Designing a nanobody against a DUF5615 domain-containing protein

The target is a DUF5615 domain-containing protein from a Chloroflexota bacterium.

Target sequence: MNIFVDENVPLQIVALLRAEGYQVEYVMRQVEDRIILENAYKQRALLITSDKDFERLVLDERKPTAGILLLRVSRTIPIRDRAKILVDVLKHRKNELQGAFTTLTEAIIDIRRPLP

Starting nanobody, numbered sequentially along the chain: QVQLVETGGGLVQPGGSLRLSCAASGFTFSNYSMGWARQVPGKGLEWVSYIHFGGTAYYQDSVKGRFTISRDNAKSTVYLQMNSLKPEDTAVYYCATVKGMDGGKVIFDSWGQGTQVTVSS

In silico complex, binder last:
Amino acid sequence: MNIFVDENVPLQIVALLRAEGYQVEYVMRQVEDRIILENAYKQRALLITSDKDFERLVLDERKPTAGILLLRVSRTIPIRDRAKILVDVLKHRKNELQGAFTTLTEAIIDIRRPLP
Amino acid sequence: QVQLVETGGGLVQPGGSLRLSCAASGFTFSNYSMGWARQVPGKGLEWVSYIHFGGTAYYQDSVKGRFTISRDNAKSTVYLQMNSLKPEDTAVYYCATVKGMDGGKVIFDSWGQGTQVTVSS
């Protein structure tokens, strides 16, 4: 699975994702969200981001996506536990993430799909 | 409509065991973290344990090693196994959904009606 992450995803989480065998690439900060989304789709990559603006692009404007995971786990939770939450979702819920706009907190996973 | 129904409470002697169950309906159970809180007579409501939607369990210090939280997503049920019970564990126990954590505090959202646990000789 190819994964794009924004700059707000901690390096320690990215290191743990790579240790689990995922191909992880940081998106460039100065690139427009529309271009980031297009590039992730072309590579069939899950986009992990803290940027809510992707919600509008996918749900309102119906831009194509291979999946977006909005990471909203509280920073009061130790980074190892935040990474474990994310890895568990990628391992056990990956089919549900495909093409979906997913919001992940420490308590809830909210999976939304654009319908035809 | 979120519905949470606790069962399994009762009277037990010190050192005894009880298993609480919480049947959930009205939401996609596997997407939610779940927890237990208790209302001790003469004290406020306190969290006991919670289990993340991915399965990781957390415990208040006073119950660690004695209580075990678990979940069965196929049955939409969360359990609390309570061993080595003490009179101090006497309380009404509530099942709840977890809304989040803020500053190390567990924030609960939807609640059951509670089940009485009494530990007495």

All structures and outcomes here are computed predictions, not laboratory measurements.

What happens with glutamate in place of Phe53, in the nanobody's CDR2? The design is far less likely to bind, by the model. Phenylalanine nestles against the target's Val89, Leu104, Ala107, Ile108 and Ile109, while the glutamate version finds no reliable placement. Burying a charge in this hydrophobic patch is probably too costly. The starting nanobody remains the current lead.

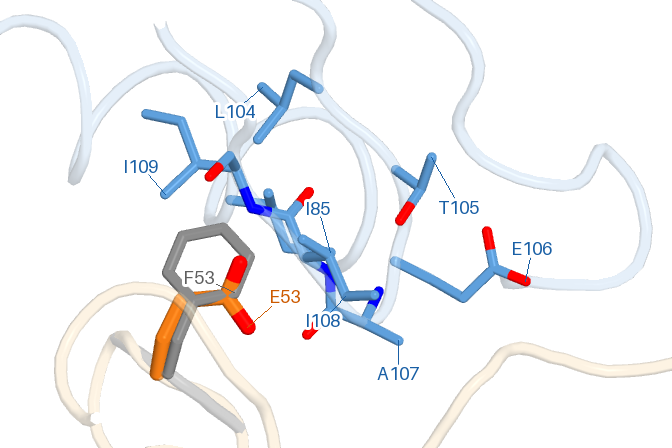
Glutamate in place of Phe53, overlaid on the earlier pose near the target's Leu104, Ala107, Ile108 and Ile109, with the old side chain gray, the new one orange and target residues blue. Dashes in these pictures mark polar contacts in a single prediction; the text counts only contacts that most of the models share.

What about isoleucine in place of Asn31 in CDR1, together with tyrosine in place of Gly54 in CDR2? The calculation strongly disfavors the pair, and neither is kept. Asn31 hydrogen-bonds to the target's Arg93 and to the backbone of its Ile109, while Gly54 only grazes the target's Asp88. After the swaps, the model cannot settle on a complex. Lost hydrogen bonds or crowding by tyrosine could be responsible, but this design cannot separate them.

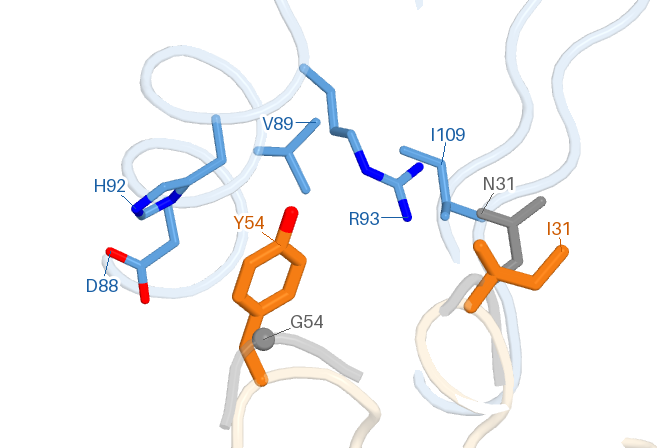
Isoleucine in place of Asn31 and tyrosine in place of Gly54, with the target's Asp88, Arg93 and Ile109.

How does the nanobody fare with asparagine in place of Tyr32 in CDR1 and valine in place of Met101 in CDR3? It is more likely to bind, by the model, and becomes the current lead. Tyrosine rested against the target's Ile108, whereas asparagine just brushes Ala107 and Ile108. Valine retains methionine's backbone hydrogen bond to the target's Glu106 but not its packing there. These lighter contacts do not explain the gain.

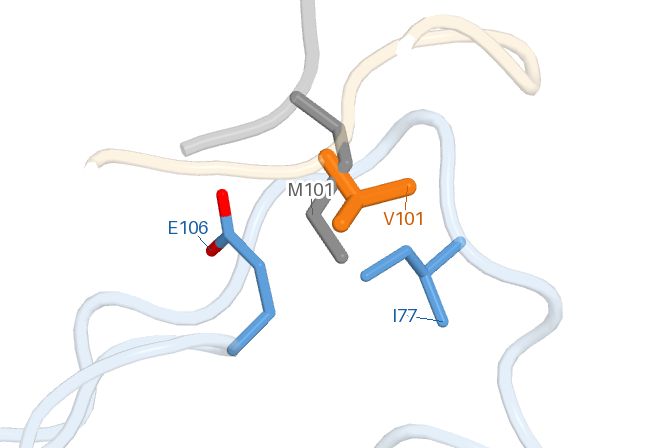
Valine in place of Met101, beside the target's Ile77 and Glu106.

What comes of leucine in place of Thr56 in CDR2, with alanine in place of the nanobody's Asp109 in CDR3? The calculation favors this design, so both swaps carry forward. Threonine had no lasting contact, but leucine lies against Asp81 and Ile85 on a target helix. Position 109 stays clear of the target either way.

The neighbors adjust too. The nanobody's Tyr58 gains a hydrogen bond to Asp81, and Ser33 replaces His52 in bonding to the Glu106 backbone, while Asn31 loses a bond to Ile109 and Phe53 loses touch with Ala107. Leucine's hydrophobic reach is a plausible cause of the gain, though neither swap is tested alone.

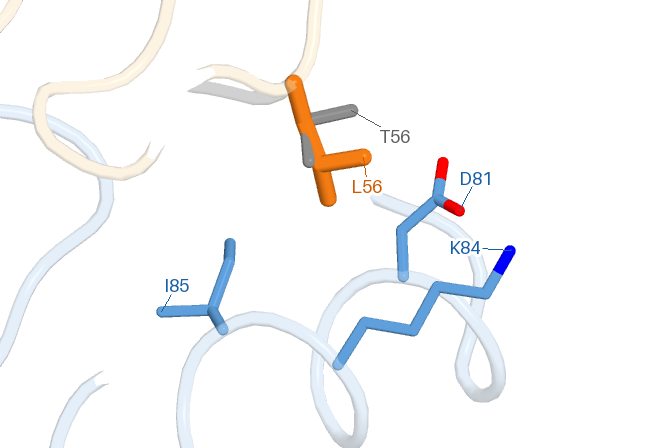
Leucine in place of Thr56, with the old binder overlaid on the new pose, near the target's Asp81, Lys84 and Ile85.

What does tyrosine in place of Ser33, in CDR1, do? Binding becomes much less likely, by the model, and the swap is dropped. Serine sits against the target's Ala107 and hydrogen-bonds to the backbone of both Glu106 and Ala107. Tyrosine yields no dependable pose, probably because a ring cannot fit where the chains come so close.

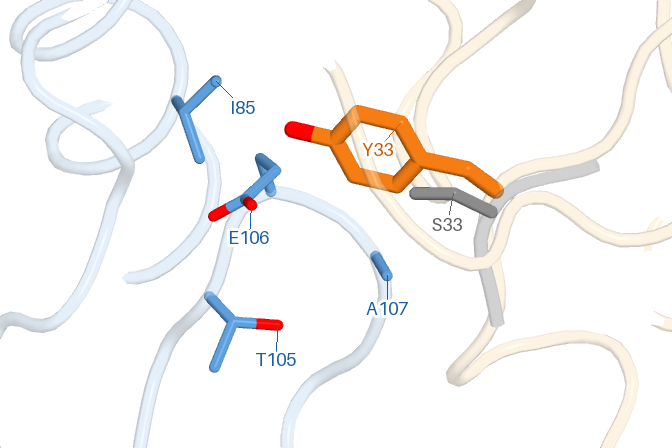
Tyrosine in place of Ser33, near the target's Glu106 and Ala107.

And isoleucine in place of Asn31 on its own? This is heavily disfavored by the calculation, so asparagine stays. Its hydrogen bond to the target's Arg93 accompanies backbone pairing with Ile109, and with isoleucine the model finds no convincing arrangement. A branched, nonpolar side chain cannot make the arginine bond and may disturb the pairing. This swap alone could account for the earlier result with tyrosine at 54.

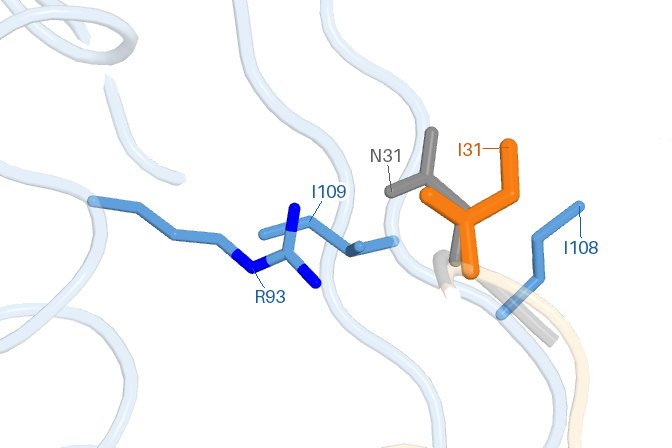
Isoleucine in place of Asn31, with the target's Arg93, Ile108 and Ile109.

How does leucine in place of Asn32 compare? It is about as likely to bind, by the model, and the current lead stands. The nanobody's asparagine by now rests on the target's Ile108, and leucine does the same. A more hydrophobic partner for Ile108 seems to add little.

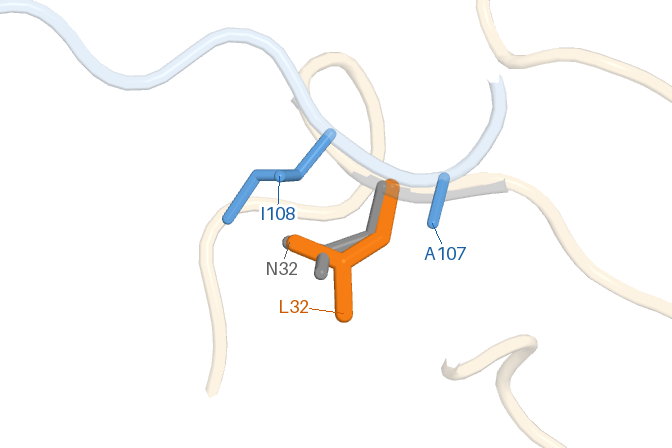
Leucine in place of Asn32, beside the target's Ala107 and Ile108.

What of valine in place of Asn32? The calculation is indifferent, and asparagine is retained. Valine also leans on the target's Ile108, so a shorter, branched side chain appears to serve equally well.

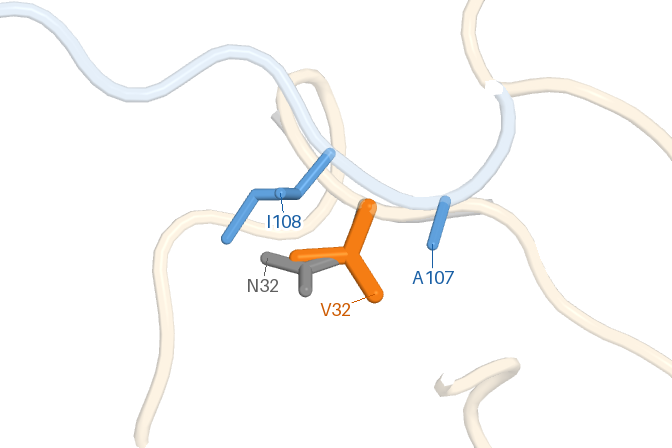
Valine in place of Asn32, beside the target's Ala107 and Ile108.

What follows from leucine in place of Val98, in CDR3? The design is favored by the calculation and takes over as the current lead. Valine touched only the target's Ala107, while leucine reaches Glu106 as well. Its extra length probably fills space along this target loop without introducing a polar group that needs a partner.

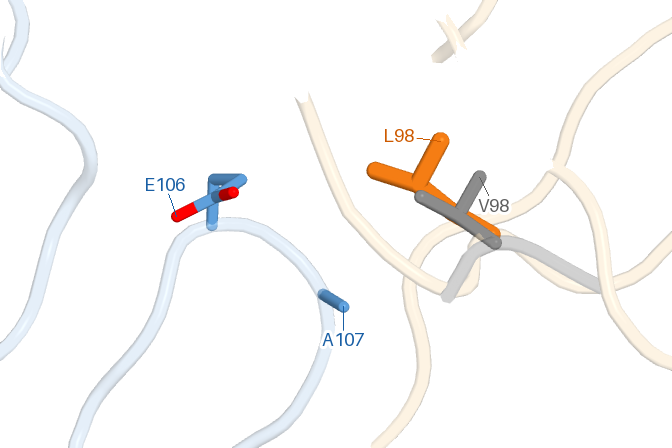
Leucine in place of Val98, with the target's Glu106 and Ala107.

Does tyrosine in place of Asn32, restoring the original residue, matter? The likelihood of binding is essentially unchanged, by the model, and Asn32 stays. Both residues contact the target's Ile108. This tolerance suggests that Val101 supplied the earlier paired gain, although the surrounding design has since changed.

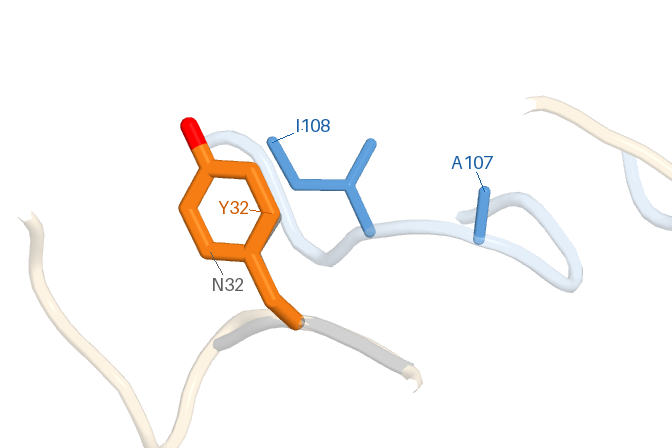
Tyrosine in place of Asn32, next to the target's Ala107 and Ile108.

What happens when isoleucine in place of Asn31 is combined with arginine in place of Ser33? The calculation disfavors the combination by a wide margin, and it is set aside. The original residues hold CDR1 to the target's Arg93, Glu106, Ala107 and Ile109, and no credible complex emerges without them. Isoleucine is already damaging alone, so arginine's share is unknown.

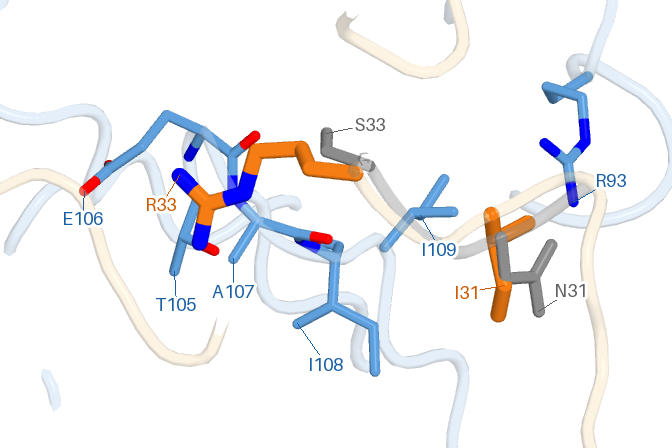
Isoleucine in place of Asn31 and arginine in place of Ser33, overlaid on the earlier pose near the target's Arg93, Glu106, Ala107 and Ile109.

How about serine in place of Val101? The nanobody is less likely to bind, by the model, so valine remains. In the current lead, valine presses against the target's Glu106, and its backbone bonds to Ser74 and Glu106. Serine trades that packing for a side-chain hydrogen bond to Glu106, and the Ser74 bond moves to Thr76. Compact nonpolar contact seems worth more here than a polar bond that must compete with water.

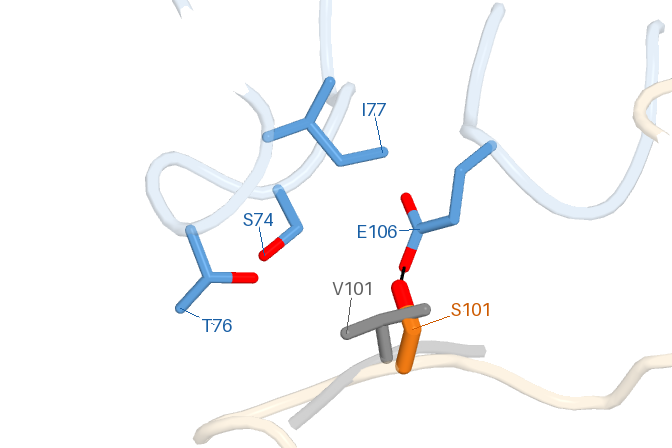
Serine in place of Val101, among the target's Ser74, Thr76, Ile77 and Glu106.

Where does isoleucine in place of His52, in CDR2, leave the design? It is favored by the calculation and becomes the current lead. Both side chains touch the target's Ile85 and Glu106, but isoleucine may suit the hydrophobic Ile85 better and let its neighbors settle closer. The nanobody's Tyr50 now meets Ile77 and Phe53 adds Ile85 and Ala107, although Val101 loses its backbone bond to Ser74.

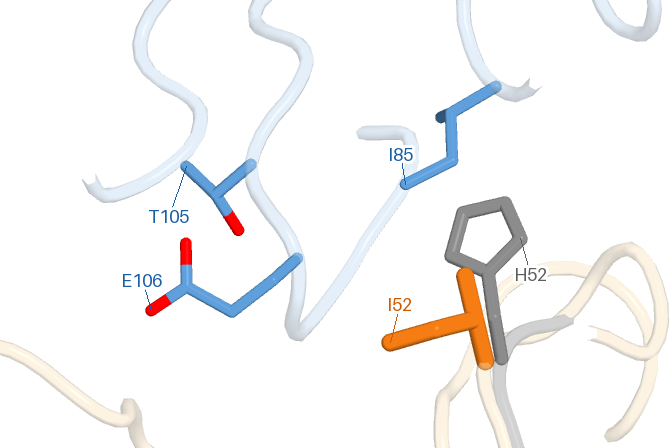
Isoleucine in place of His52, with the target's Ile85, Thr105 and Glu106.

What is the effect of leucine in place of Tyr50 in CDR2, plus histidine in place of Leu98? The design is far less likely to bind, by the model, and both swaps are discarded. Leucine at 50 loses tyrosine's contact with the target's Ile77, while histidine still touches Glu106 and Ala107. Elsewhere, the nanobody's Tyr58 parts from Ile77, Leu56 from Ile85, and Val101 from Thr76. Shortening position 50 or making 98 polar could each loosen the interface.

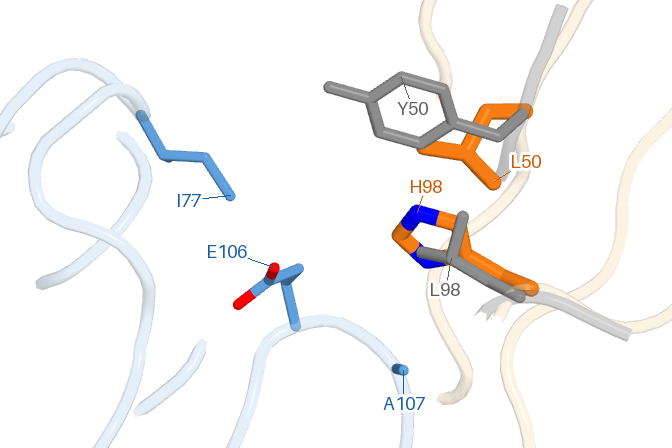
Histidine in place of Leu98 and leucine in place of Tyr50, with the target's Ile77, Glu106 and Ala107.

What about lysine in place of Ser33? The calculation strongly disfavors it, and serine is kept. Serine's bonds to the target backbone at Glu106 and Ala107 give way to an unresolved pose. Although lysine's charge complements glutamate, its length is probably the obstacle, consistent with the tyrosine and arginine designs.

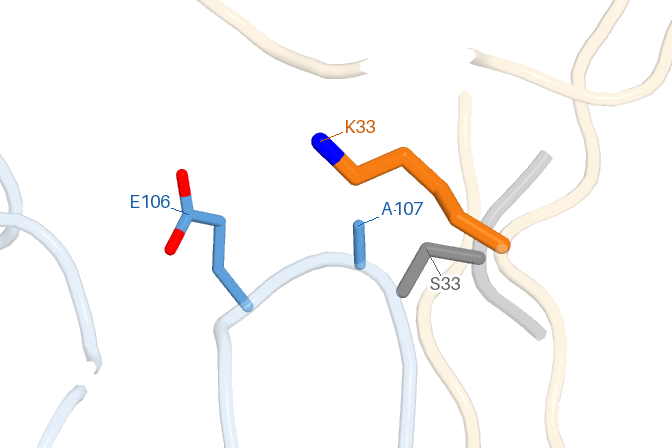
Lysine in place of Ser33, near the target's Glu106 and Ala107.

How does tyrosine in place of Leu56 fare? It is disfavored by the calculation, and leucine stays. Tyrosine keeps contact with the target's Ile85, exchanges Asp81 for Lys84, and hydrogen-bonds to Asp88. The nanobody's Tyr58 also picks up Pro78. However, its Ser30 loses a backbone bond to Arg93, Ile52 leaves Ile85, and Phe53 leaves Ala107. The larger ring may be nudging the nanobody out of its best position.

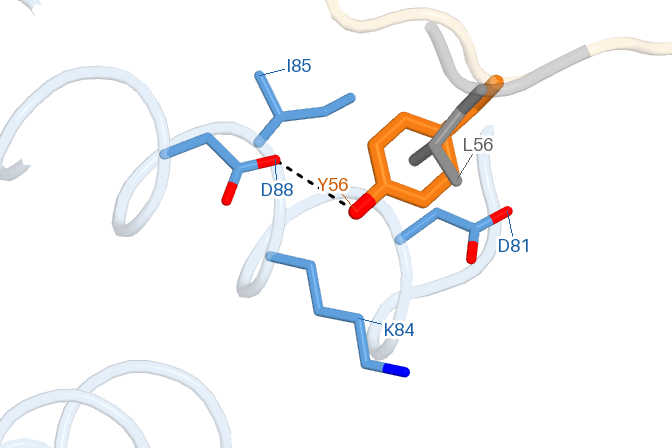
Tyrosine in place of Leu56, beside the target's Asp81, Lys84, Ile85 and Asp88.

Which design comes out best? It is the current lead, carrying Asn32, Ile52, Leu56, Leu98, Val101 and Ala109. By the model, it is far more likely to bind than the starting nanobody, and its interface is predicted with confidence.

Final sequence: QVQLVETGGGLVQPGGSLRLSCAASGFTFSNNSMGWARQVPGKGLEWVSYIIFGGLAYYQDSVKGRFTISRDNAKSTVYLQMNSLKPEDTAVYYCATLKGVDGGKVIFASWGQGTQVTVSS

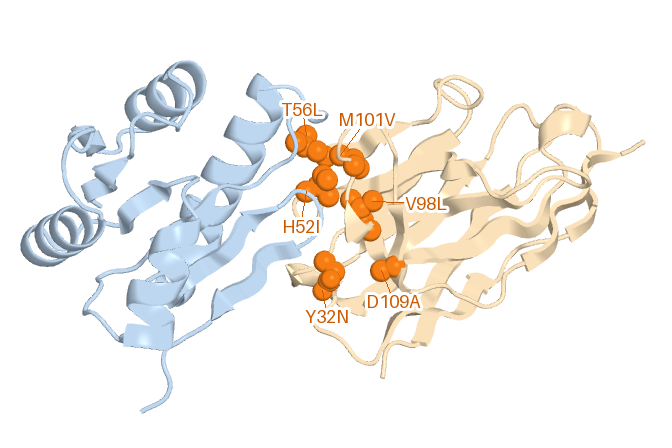
The whole final complex, with the target pale blue, the nanobody pale orange and the side chains that differ from the start as orange spheres.

So what does this target want from a binder? The predictions favor a close fit of CDR1 along the target's Glu106 to Ile109, with asparagine at 31 bonding to Arg93 and a small serine at 33. Position 32 is permissive. Phe53 covers the hydrophobic patch around Val89 and Leu104, with aliphatic side chains at 52 and 56 against Ile85. Tyr50 and Tyr58 meet Ile77, while leucine at 98 and valine at 101 pack around Glu106.

The predictions argue against glutamate at 53, isoleucine at 31 and bulk at 33. They also discourage trading snug nonpolar packing at 56 or 101 for an extra hydrogen bond.